# Reading an antibody interface with head decoration protein

Our starting design is an antibody Fv that sits with both variable domains against the N-terminal strands of its target, head decoration protein. Every structure and binding outcome we discuss is a computational prediction, not a measurement.

The target: MAIKKNVVLASTGATAGYHVIGNVSIDVLSGTTVASINSYVSEETHKAGKQALQLSASIAVEGVPEENEGAVSYIHRRLIEAKPADDKPVAGQPTLYNALDRYMLAGGVIVA

The starting design: VH: QITLKESGPTLVKPTQTLTLTCTVSGFSLTQNIVHWIRQPPGKALEWLGVIFPNGTTAYNAAFMSRLTITKDNSKNQVVLTMNNMDPVDTATYYCARSEFDTVELDYWGQGTLVTVSS VL: DIQMTQSPSSLSASVGDRVTITCKASQDVWEFLAWYQQKPGKAPKLLIYDADDRHTGVPDRFSGSGYGTDFTFTISSLQPEDIATYFCQQIVVPPQTFGQGTKLEIK

A model of the two together, with the target as the first chain:
Amino acid sequence: MAIKKNVVLASTGATAGYHVIGNVSIDVLSGTTVASINSYVSEETHKAGKQALQLSASIAVEGVPEENEGAVSYIHRRLIEAKPADDKPVAGQPTLYNALDRYMLAGGVIVA
Amino acid sequence: QITLKESGPTLVKPTQTLTLTCTVSGFSLTQNIVHWIRQPPGKALEWLGVIFPNGTTAYNAAFMSRLTITKDNSKNQVVLTMNNMDPVDTATYYCARSEFDTVELDYWGQGTLVTVSS
Amino acid sequence: DIQMTQSPSSLSASVGDRVTITCKASQDVWEFLAWYQQKPGKAPKLLIYDADDRHTGVPDRFSGSGYGTDFTFTISSLQPEDIATYFCQQIVVPPQTFGQGTKLEIK
Repeated sequence: MAIKKNVVLASTGATAGYHVIGNVSIDVLSGTTVASINSYVSEETHKAGKQALQLSASIAVEGVPEENEGAVSYIHRRLIEAKPADDKPVAGQPTLYNALDRYMLAGGVIVA
Repeated sequence: QITLKESGPTLVKPTQTLTLTCTVSGFSLTQNIVHWIRQPPGKALEWLGVIFPNGTTAYNAAFMSRLTITKDNSKNQVVLTMNNMDPVDTATYYCARSEFDTVELDYWGQGTLVTVSS
Repeated sequence: DIQMTQSPSSLSASVGDRVTITCKASQDVWEFLAWYQQKPGKAPKLLIYDADDRHTGVPDRFSGSGYGTDFTFTISSLQPEDIATYFCQQIVVPPQTFGQGTKLEIK
């Protein structure tokens, strides 16, 4: 499961089209969920075992999975959500390694 | 209405430093990417560099030693500085936008012609 | 750097004709290719991005196709207002280089 969206990565200036979730961390007390993201040029380069353009970047979302929802399914659906007109920072968020814009993957397509 | 406008000197002497300002309206520099491109008269477009919302930059290696891109988010300004200008640098200079979630240049400034001559 | 080579360098066609322009990358750019229209004295205007997606407001007669290194831009029925120079650009890696352009004229 991954997200397809074409973005220019600030870390390299290169375009990545295929984004794989590495891990999902749920902080129940703060009510936040953080995903690590590995970004590849394409699905082809990922499946061929090529290096990612960007490893272990982080995106945080406000909220936690619903009772009957898996963490992987939850974070994929949240990451592709449209950017709200009045975007605000995630409250109570700890310092994140290589943090990315919350809506970097907005409008992306979840793929198997 | 989204606009970009380049401003600065139109005539520069060889060895001098060029400074161009791109003033933007209708979008935020904290949520959009700005590129600099130039076009020598009658020739192809040349990509110079880019500045991202977080302030990081990437440059064309051919210009990297003399090129700097900076911005002031509150003034809606992106600044191109190019040292040691030469007559071959005579071109129309453009700034252009891409959204942080797209990679294409959807809005361009009108361009400004910079002539480098003694 | 990735070189972008357009063919032909210039082209003359009649109103109503189908026009095809090609762009070849020196190495893989996947779908990360854009097409622009530039009229004399004006800045380029985005037509196509991601090889085959039309930008908002671009007429249906403009289309793109391709993946990898070989790309095609098509005007299905040439109109008088389509006189311009057309450029491709790879947007996969800096420097995001442009093709040399194709000048389109009406017979």

Numbering runs sequentially along each chain, and antibody residues are marked VH or VL. On one side, VH Phe52 and VL Pro94 rest against the target's stretch from Val8 to Gly13, while CDR-H3 reaches the target loop around Asp101. On the other, VL Trp30 and VL Phe32 meet target Val41, and CDR-L3 hydrogen bonds to target Thr15.

Each trial makes one substitution in the best design so far, which we call the baseline.

## 1. VH Phe100 to Arg

We begin in CDR-H3, changing VH Phe100 to Arg. The phenylalanine lies against target Lys83, Asp101, Tyr103 and Met104. Predicted affinity falls, so the baseline stands. The variant has no reliable pose, but this patch probably suits an aromatic ring better than a positive charge beside the lysine.

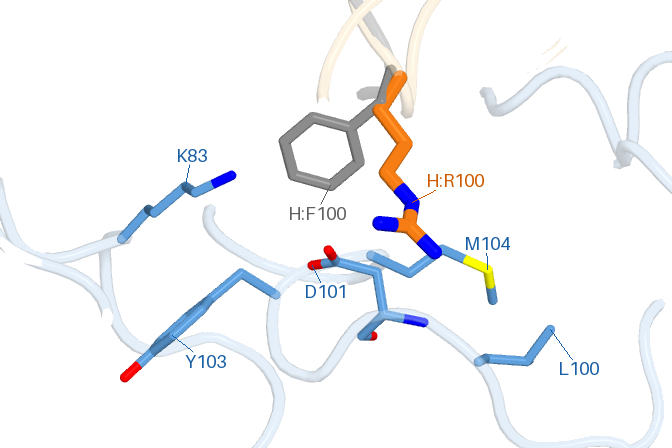
VH Phe100 to Arg is overlaid on the baseline pose, with the old side chain gray, the new one orange, and target residues including Lys83 and Tyr103 blue. Here and below, any dashes link polar atoms that lie close in one sampled model; the text goes by what most predictions agree on, which may be fewer bonds.

## 2. VL Pro94 to Leu

In CDR-L3 we change VL Pro94 to Leu, where the proline rests on target Gly13. The calculation strongly disfavors this and cannot place the antibody with confidence. Proline may hold the loop in shape while fitting a space too tight for leucine.

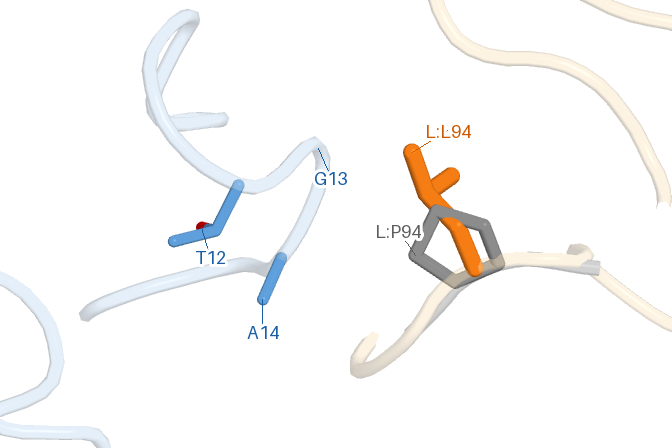
VL Pro94 to Leu is overlaid on the baseline pose beside target Thr12, Gly13 and Ala14.

## 3. VH Asp101 to Tyr

Next comes VH Asp101 to Tyr, replacing a CDR-H3 residue that forms a salt bridge with target Lys5. Predicted affinity rises, and this becomes the baseline. The tyrosine makes a backbone-to-backbone hydrogen bond with target Val8 and lies against target Asp101 and Met104, while VH Phe100 loses its contact with that methionine. The new packing and backbone pairing apparently outweigh the salt bridge.

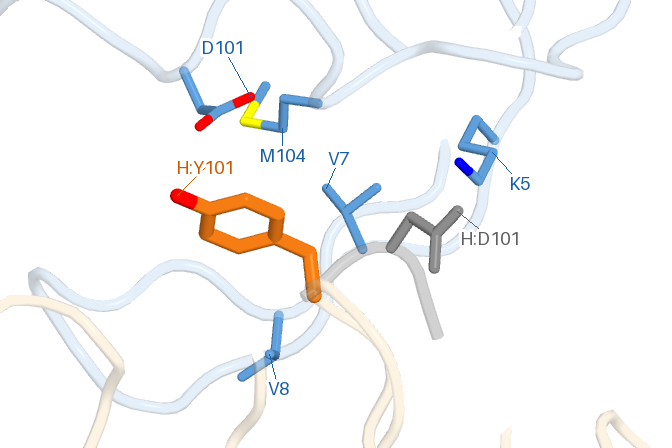
VH Asp101 to Tyr is shown with target Lys5, Val8, Asp101 and Met104.

## 4. VL Ile91 to Leu

Now consider VL Ile91 to Leu, at a CDR-L3 position whose backbone hydrogen bonds to target Thr15. The substitution is predicted to be advantageous, and we keep it. Leucine makes the same bond, so the contacts do not explain the gain.

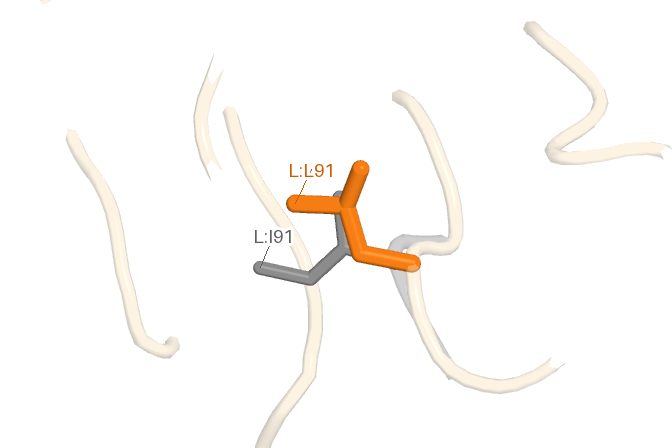
VL Ile91 to Leu is shown with no target residue near enough to draw.

## 5. VH Phe52 to Trp

In CDR-H2 we change VH Phe52 to Trp. The existing ring covers target Val8, Leu9, Ala10 and Gly13. Predicted affinity falls sharply, and no dependable pose emerges. Tryptophan is also aromatic, but its double ring may be too large here.

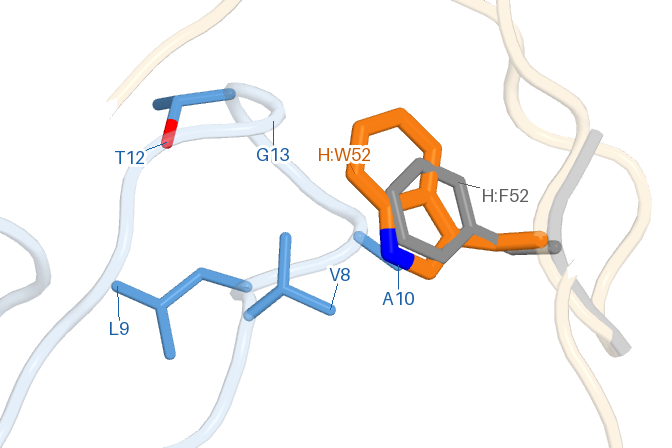
VH Phe52 to Trp is overlaid on the baseline pose near target Val8, Leu9, Ala10 and Gly13.

## 6. VH Phe52 to Leu

What about VH Phe52 to Leu, against that same stretch of target? This is predicted to be severely damaging, again with an uncertain pose. Hydrophobic character alone seems insufficient, perhaps because a branched side chain lacks the ring's flat face.

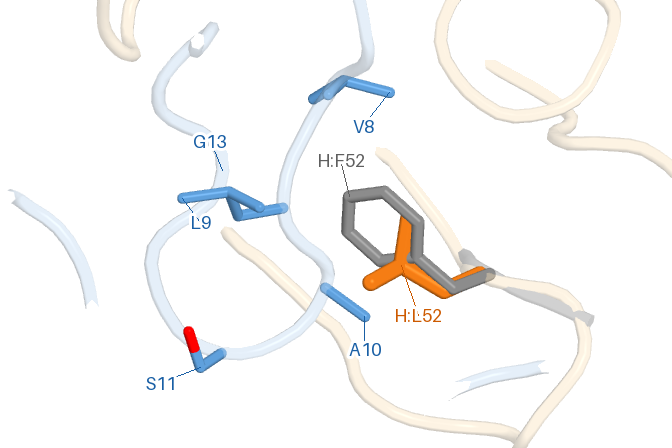
VH Phe52 to Leu is superimposed on the baseline pose near target Val8 through Ser11.

## 7. VL Phe32 to Leu

Moving to CDR-L1, we change VL Phe32 to Leu. The phenylalanine touches target Asn6, Thr15 and Val41. The variant is strongly disfavored by the calculation. Leucine keeps the first two contacts but misses the valine, suggesting that reach matters. Elsewhere, VH Val103 loses target Thr15, and VL Asp28 approaches the like-charged target Glu44.

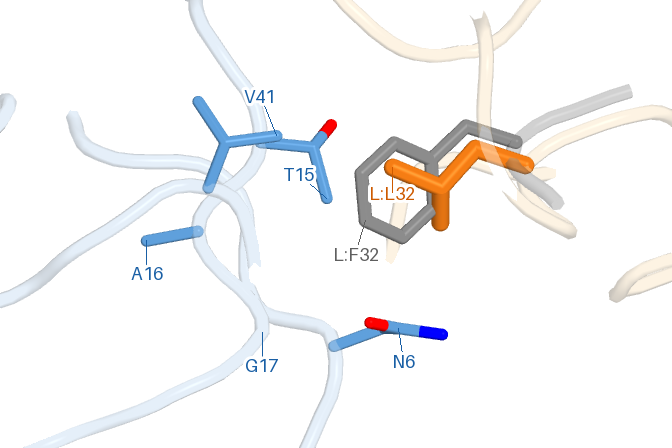
VL Phe32 to Leu appears with target Asn6, Thr15 and Val41.

## 8. VH Tyr101 to Arg

Back in CDR-H3, we change VH Tyr101 to Arg. The tyrosine pairs with the backbone of target Val8 and contacts target Asp101 and Met104. Predicted affinity falls steeply, and the pose is unresolved. A possible charge pair with the aspartate seems a poor replacement for the ring.

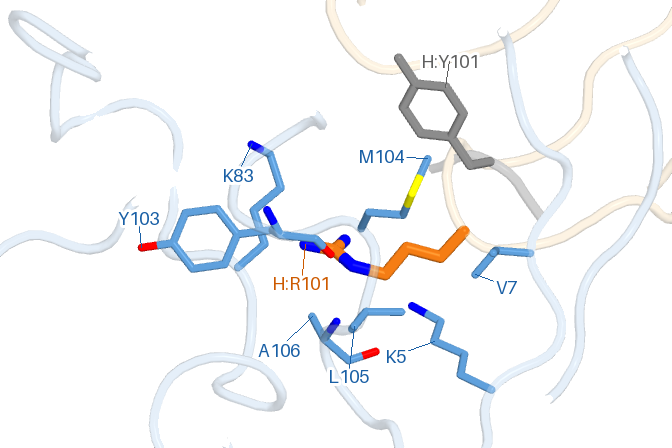
VH Tyr101 to Arg is overlaid on the baseline pose near target Lys5, Lys83 and Met104.

## 9. VH Asn54 to Arg

In CDR-H2 we change VH Asn54 to Arg, where the asparagine only grazes target Ala10. The calculation favors this, giving us a new baseline. Arginine forms a salt bridge with target Asp101 and hydrogen bonds to the backbone of target Ala99. Its length and charge probably help by engaging a loop that asparagine cannot reach.

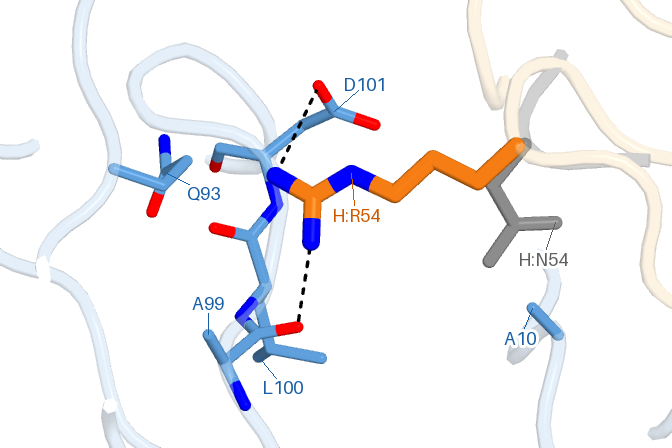
VH Asn54 to Arg is shown with target Ala10, Ala99 and Asp101.

## 10. VH Arg54 to Val

We now change VH Arg54 to Val, replacing the side chain that bonds to target Ala99 and Asp101. Predicted affinity falls. Valine merely brushes target Ala10, and VH Tyr101 loses its hydrogen bond to target Asp101 and its contact with target Met104. A new bond from VH Thr56 to the target Ala10 backbone apparently cannot compensate.

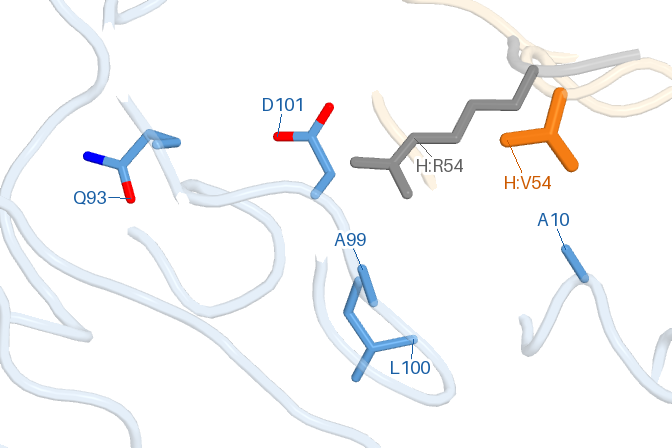
VH Arg54 to Val appears beside target Ala10, Ala99 and Asp101.

## 11. VL Pro94 to Gln

Changing VL Pro94 to Gln puts a flexible, polar residue where proline meets target Gly13. This is predicted to be highly damaging, with no trustworthy pose. Since leucine fares similarly, proline's compact, rigid shape probably matters more than polarity.

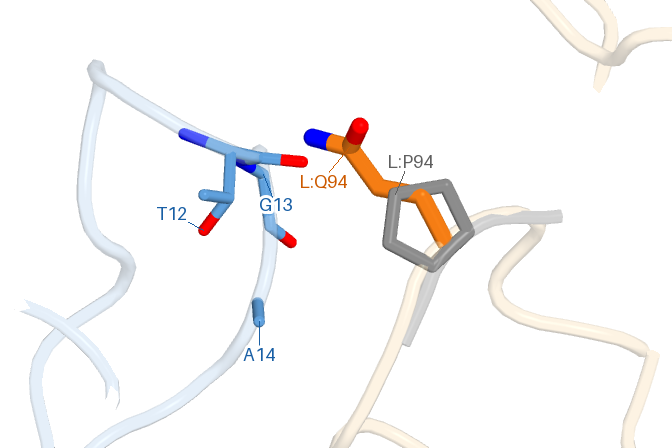
VL Pro94 to Gln is superimposed on the baseline pose beside target Thr12, Gly13 and Ala14.

## 12. VH Arg54 to Asp

With VH Arg54 to Asp, we reverse the charge of the residue contacting target Ala99 and Asp101. The calculation disfavors it. Aspartate makes only a glancing contact with target Ala10. As with valine, losing arginine's bonds is the likely cost, and we need not invoke repulsion.

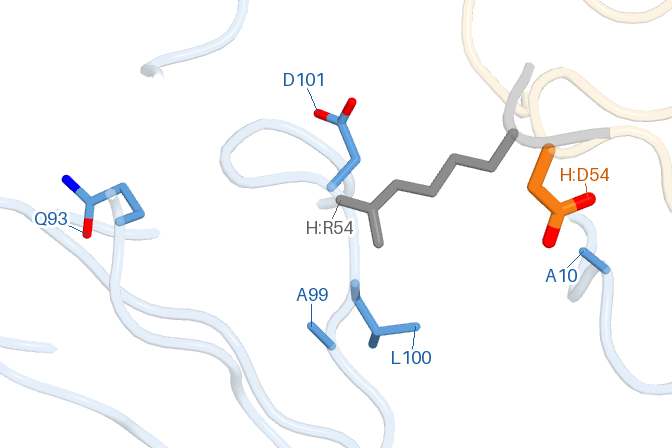
VH Arg54 to Asp is shown near target Ala10, Ala99 and Asp101.

## 13. VL Phe32 to Ile

Next is VL Phe32 to Ile, at the ring spanning target Asn6, Thr15 and Val41. Predicted affinity falls. Isoleucine, like leucine, misses the valine, supporting the idea that the ring's span matters. Across the interface, VH Arg54 also loses its bonds to target Ala99 and Asp101.

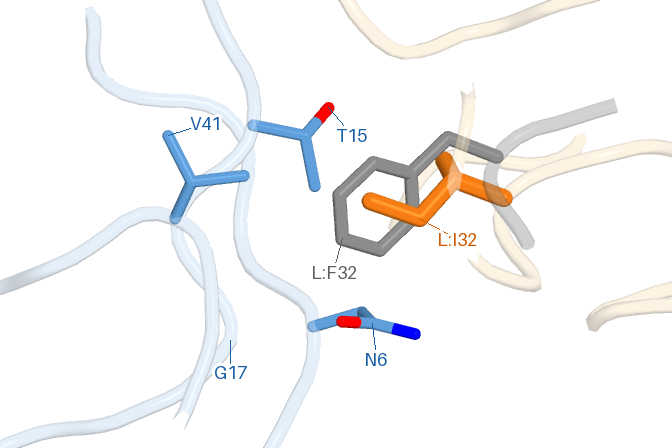
VL Phe32 to Ile appears with target Asn6, Thr15 and Val41.

## 14. VH Tyr101 to Trp

Here we change VH Tyr101 to Trp. In this baseline, the tyrosine hydrogen bonds to target Asp101 as well as Val8, and rests against target Met104. The substitution is heavily disfavored by the calculation, and its pose is doubtful. The bulkier ring may be unable to reproduce tyrosine's fit and bonding geometry.

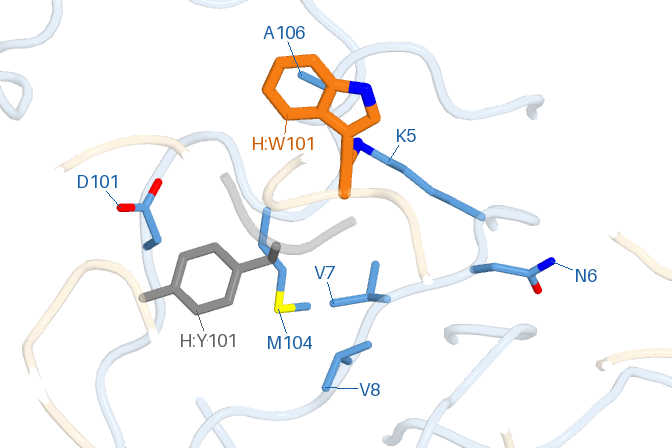
VH Tyr101 to Trp is shown with target Val8, Asp101 and Met104.

## 15. VH Tyr101 to Gln

Now take VH Tyr101 to Gln, starting from those same contacts. We see a large fall in predicted affinity and no reliable placement. Glutamine can hydrogen bond, but the position seems to call for a polar group on a ring of tyrosine's size.

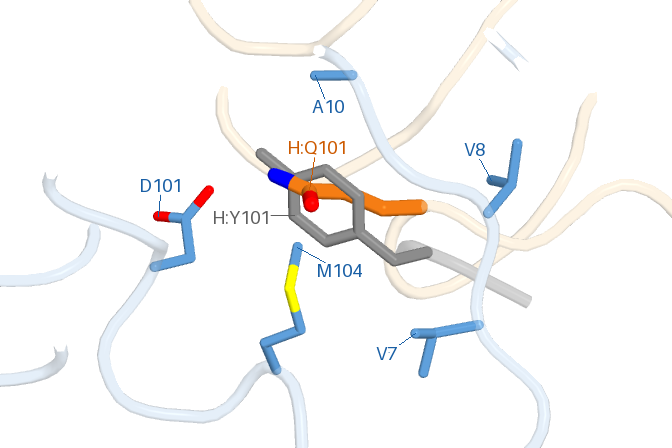
VH Tyr101 to Gln is overlaid on the baseline pose near target Val8, Asp101 and Met104.

## 16. VH Phe52 to Val

We return to the ring over target Val8, Leu9, Ala10 and Gly13, changing VH Phe52 to Val. This is predicted to be very damaging, leaving the pose uncertain. Valine is probably too short, and together with leucine and tryptophan it suggests a narrow shape requirement.

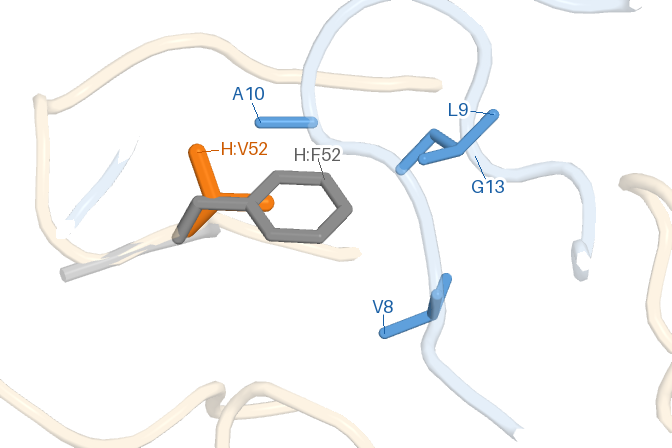
VH Phe52 to Val is superimposed on the baseline pose near target Val8, Leu9, Ala10 and Gly13.

## 17. VH Asn32 to Arg

In CDR-H1 we change VH Asn32 to Arg, at a position with no consistent target contact. Predicted affinity falls sharply, without a dependable pose. The contacts offer no explanation, though arginine might disturb the neighboring antibody loops.

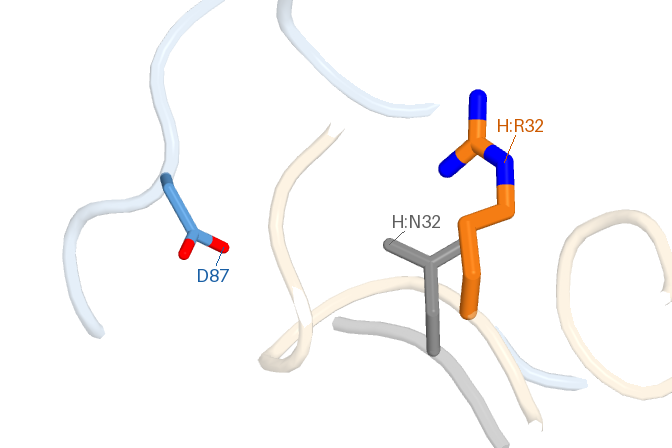
VH Asn32 to Arg is overlaid on the baseline pose near target Asp87.

## 18. VH Ala58 to His

In CDR-H2 we change VH Ala58 to His, where alanine just skims target Thr12 and Gly13. The substitution is favored by the calculation and joins the baseline. Histidine settles against both residues and hydrogen bonds to the backbone of target Ala10 and Gly13, plausibly filling a gap while satisfying exposed polar groups.

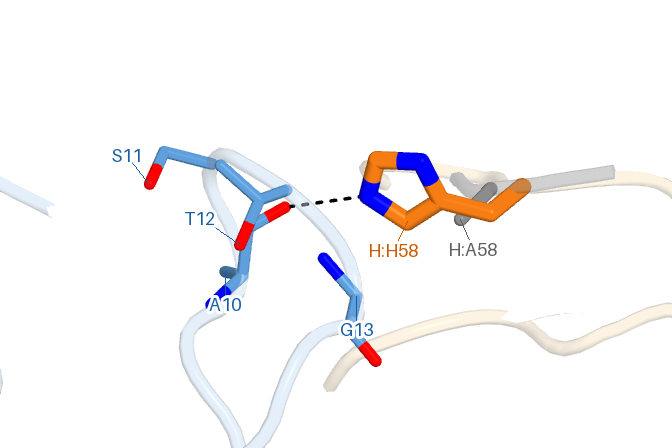
VH Ala58 to His appears with target Ala10 through Gly13.

## What this target wants from a binder

The best design carries VH Asn54 to Arg, VH Ala58 to His, VH Asp101 to Tyr and VL Ile91 to Leu. The calculation strongly favors it over the start.

Its sequence: VH: QITLKESGPTLVKPTQTLTLTCTVSGFSLTQNIVHWIRQPPGKALEWLGVIFPRGTTHYNAAFMSRLTITKDNSKNQVVLTMNNMDPVDTATYYCARSEFYTVELDYWGQGTLVTVSS VL: DIQMTQSPSSLSASVGDRVTITCKASQDVWEFLAWYQQKPGKAPKLLIYDADDRHTGVPDRFSGSGYGTDFTFTISSLQPEDIATYFCQQLVVPPQTFGQGTKLEIK

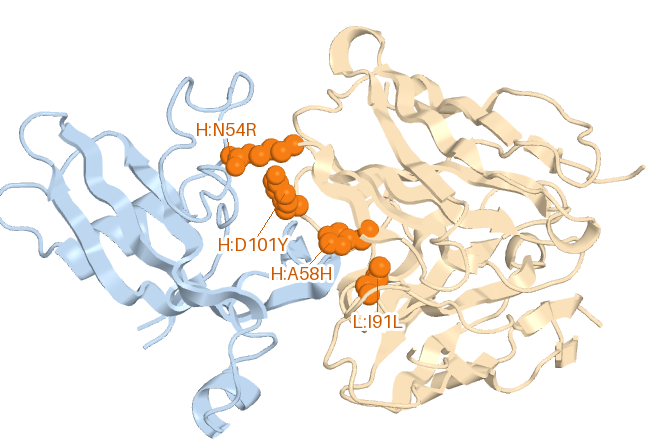
The whole final complex shows the target in pale blue, the antibody in pale orange and the substituted side chains as orange spheres.

The predictions favor an interface carried by well-fitted aromatic rings. VH Phe52 covers target Val8 to Ala10, VH Phe100 and VH Tyr101 meet the loop around target Met104, and VL Phe32 spans target Asn6, Thr15 and Val41. Compact VL Pro94 suits the close approach to target Gly13.

Around these, the predictions favor polar side chains long enough to reach a partner: VH Arg54 for target Asp101, and VH His58 for the backbone of target Ala10 and Gly13. VL Leu91 is preferred for reasons that remain unclear. VL Trp30 and VL Tyr67 also engage the target around Glu44, but neither is varied here.

The calculations argue against resizing or removing the tested rings, replacing the proline, or shortening VH Arg54. They also caution against treating arginine as a general remedy: it is favored at VH position 54, but disfavored at VH positions 32, 100 and 101.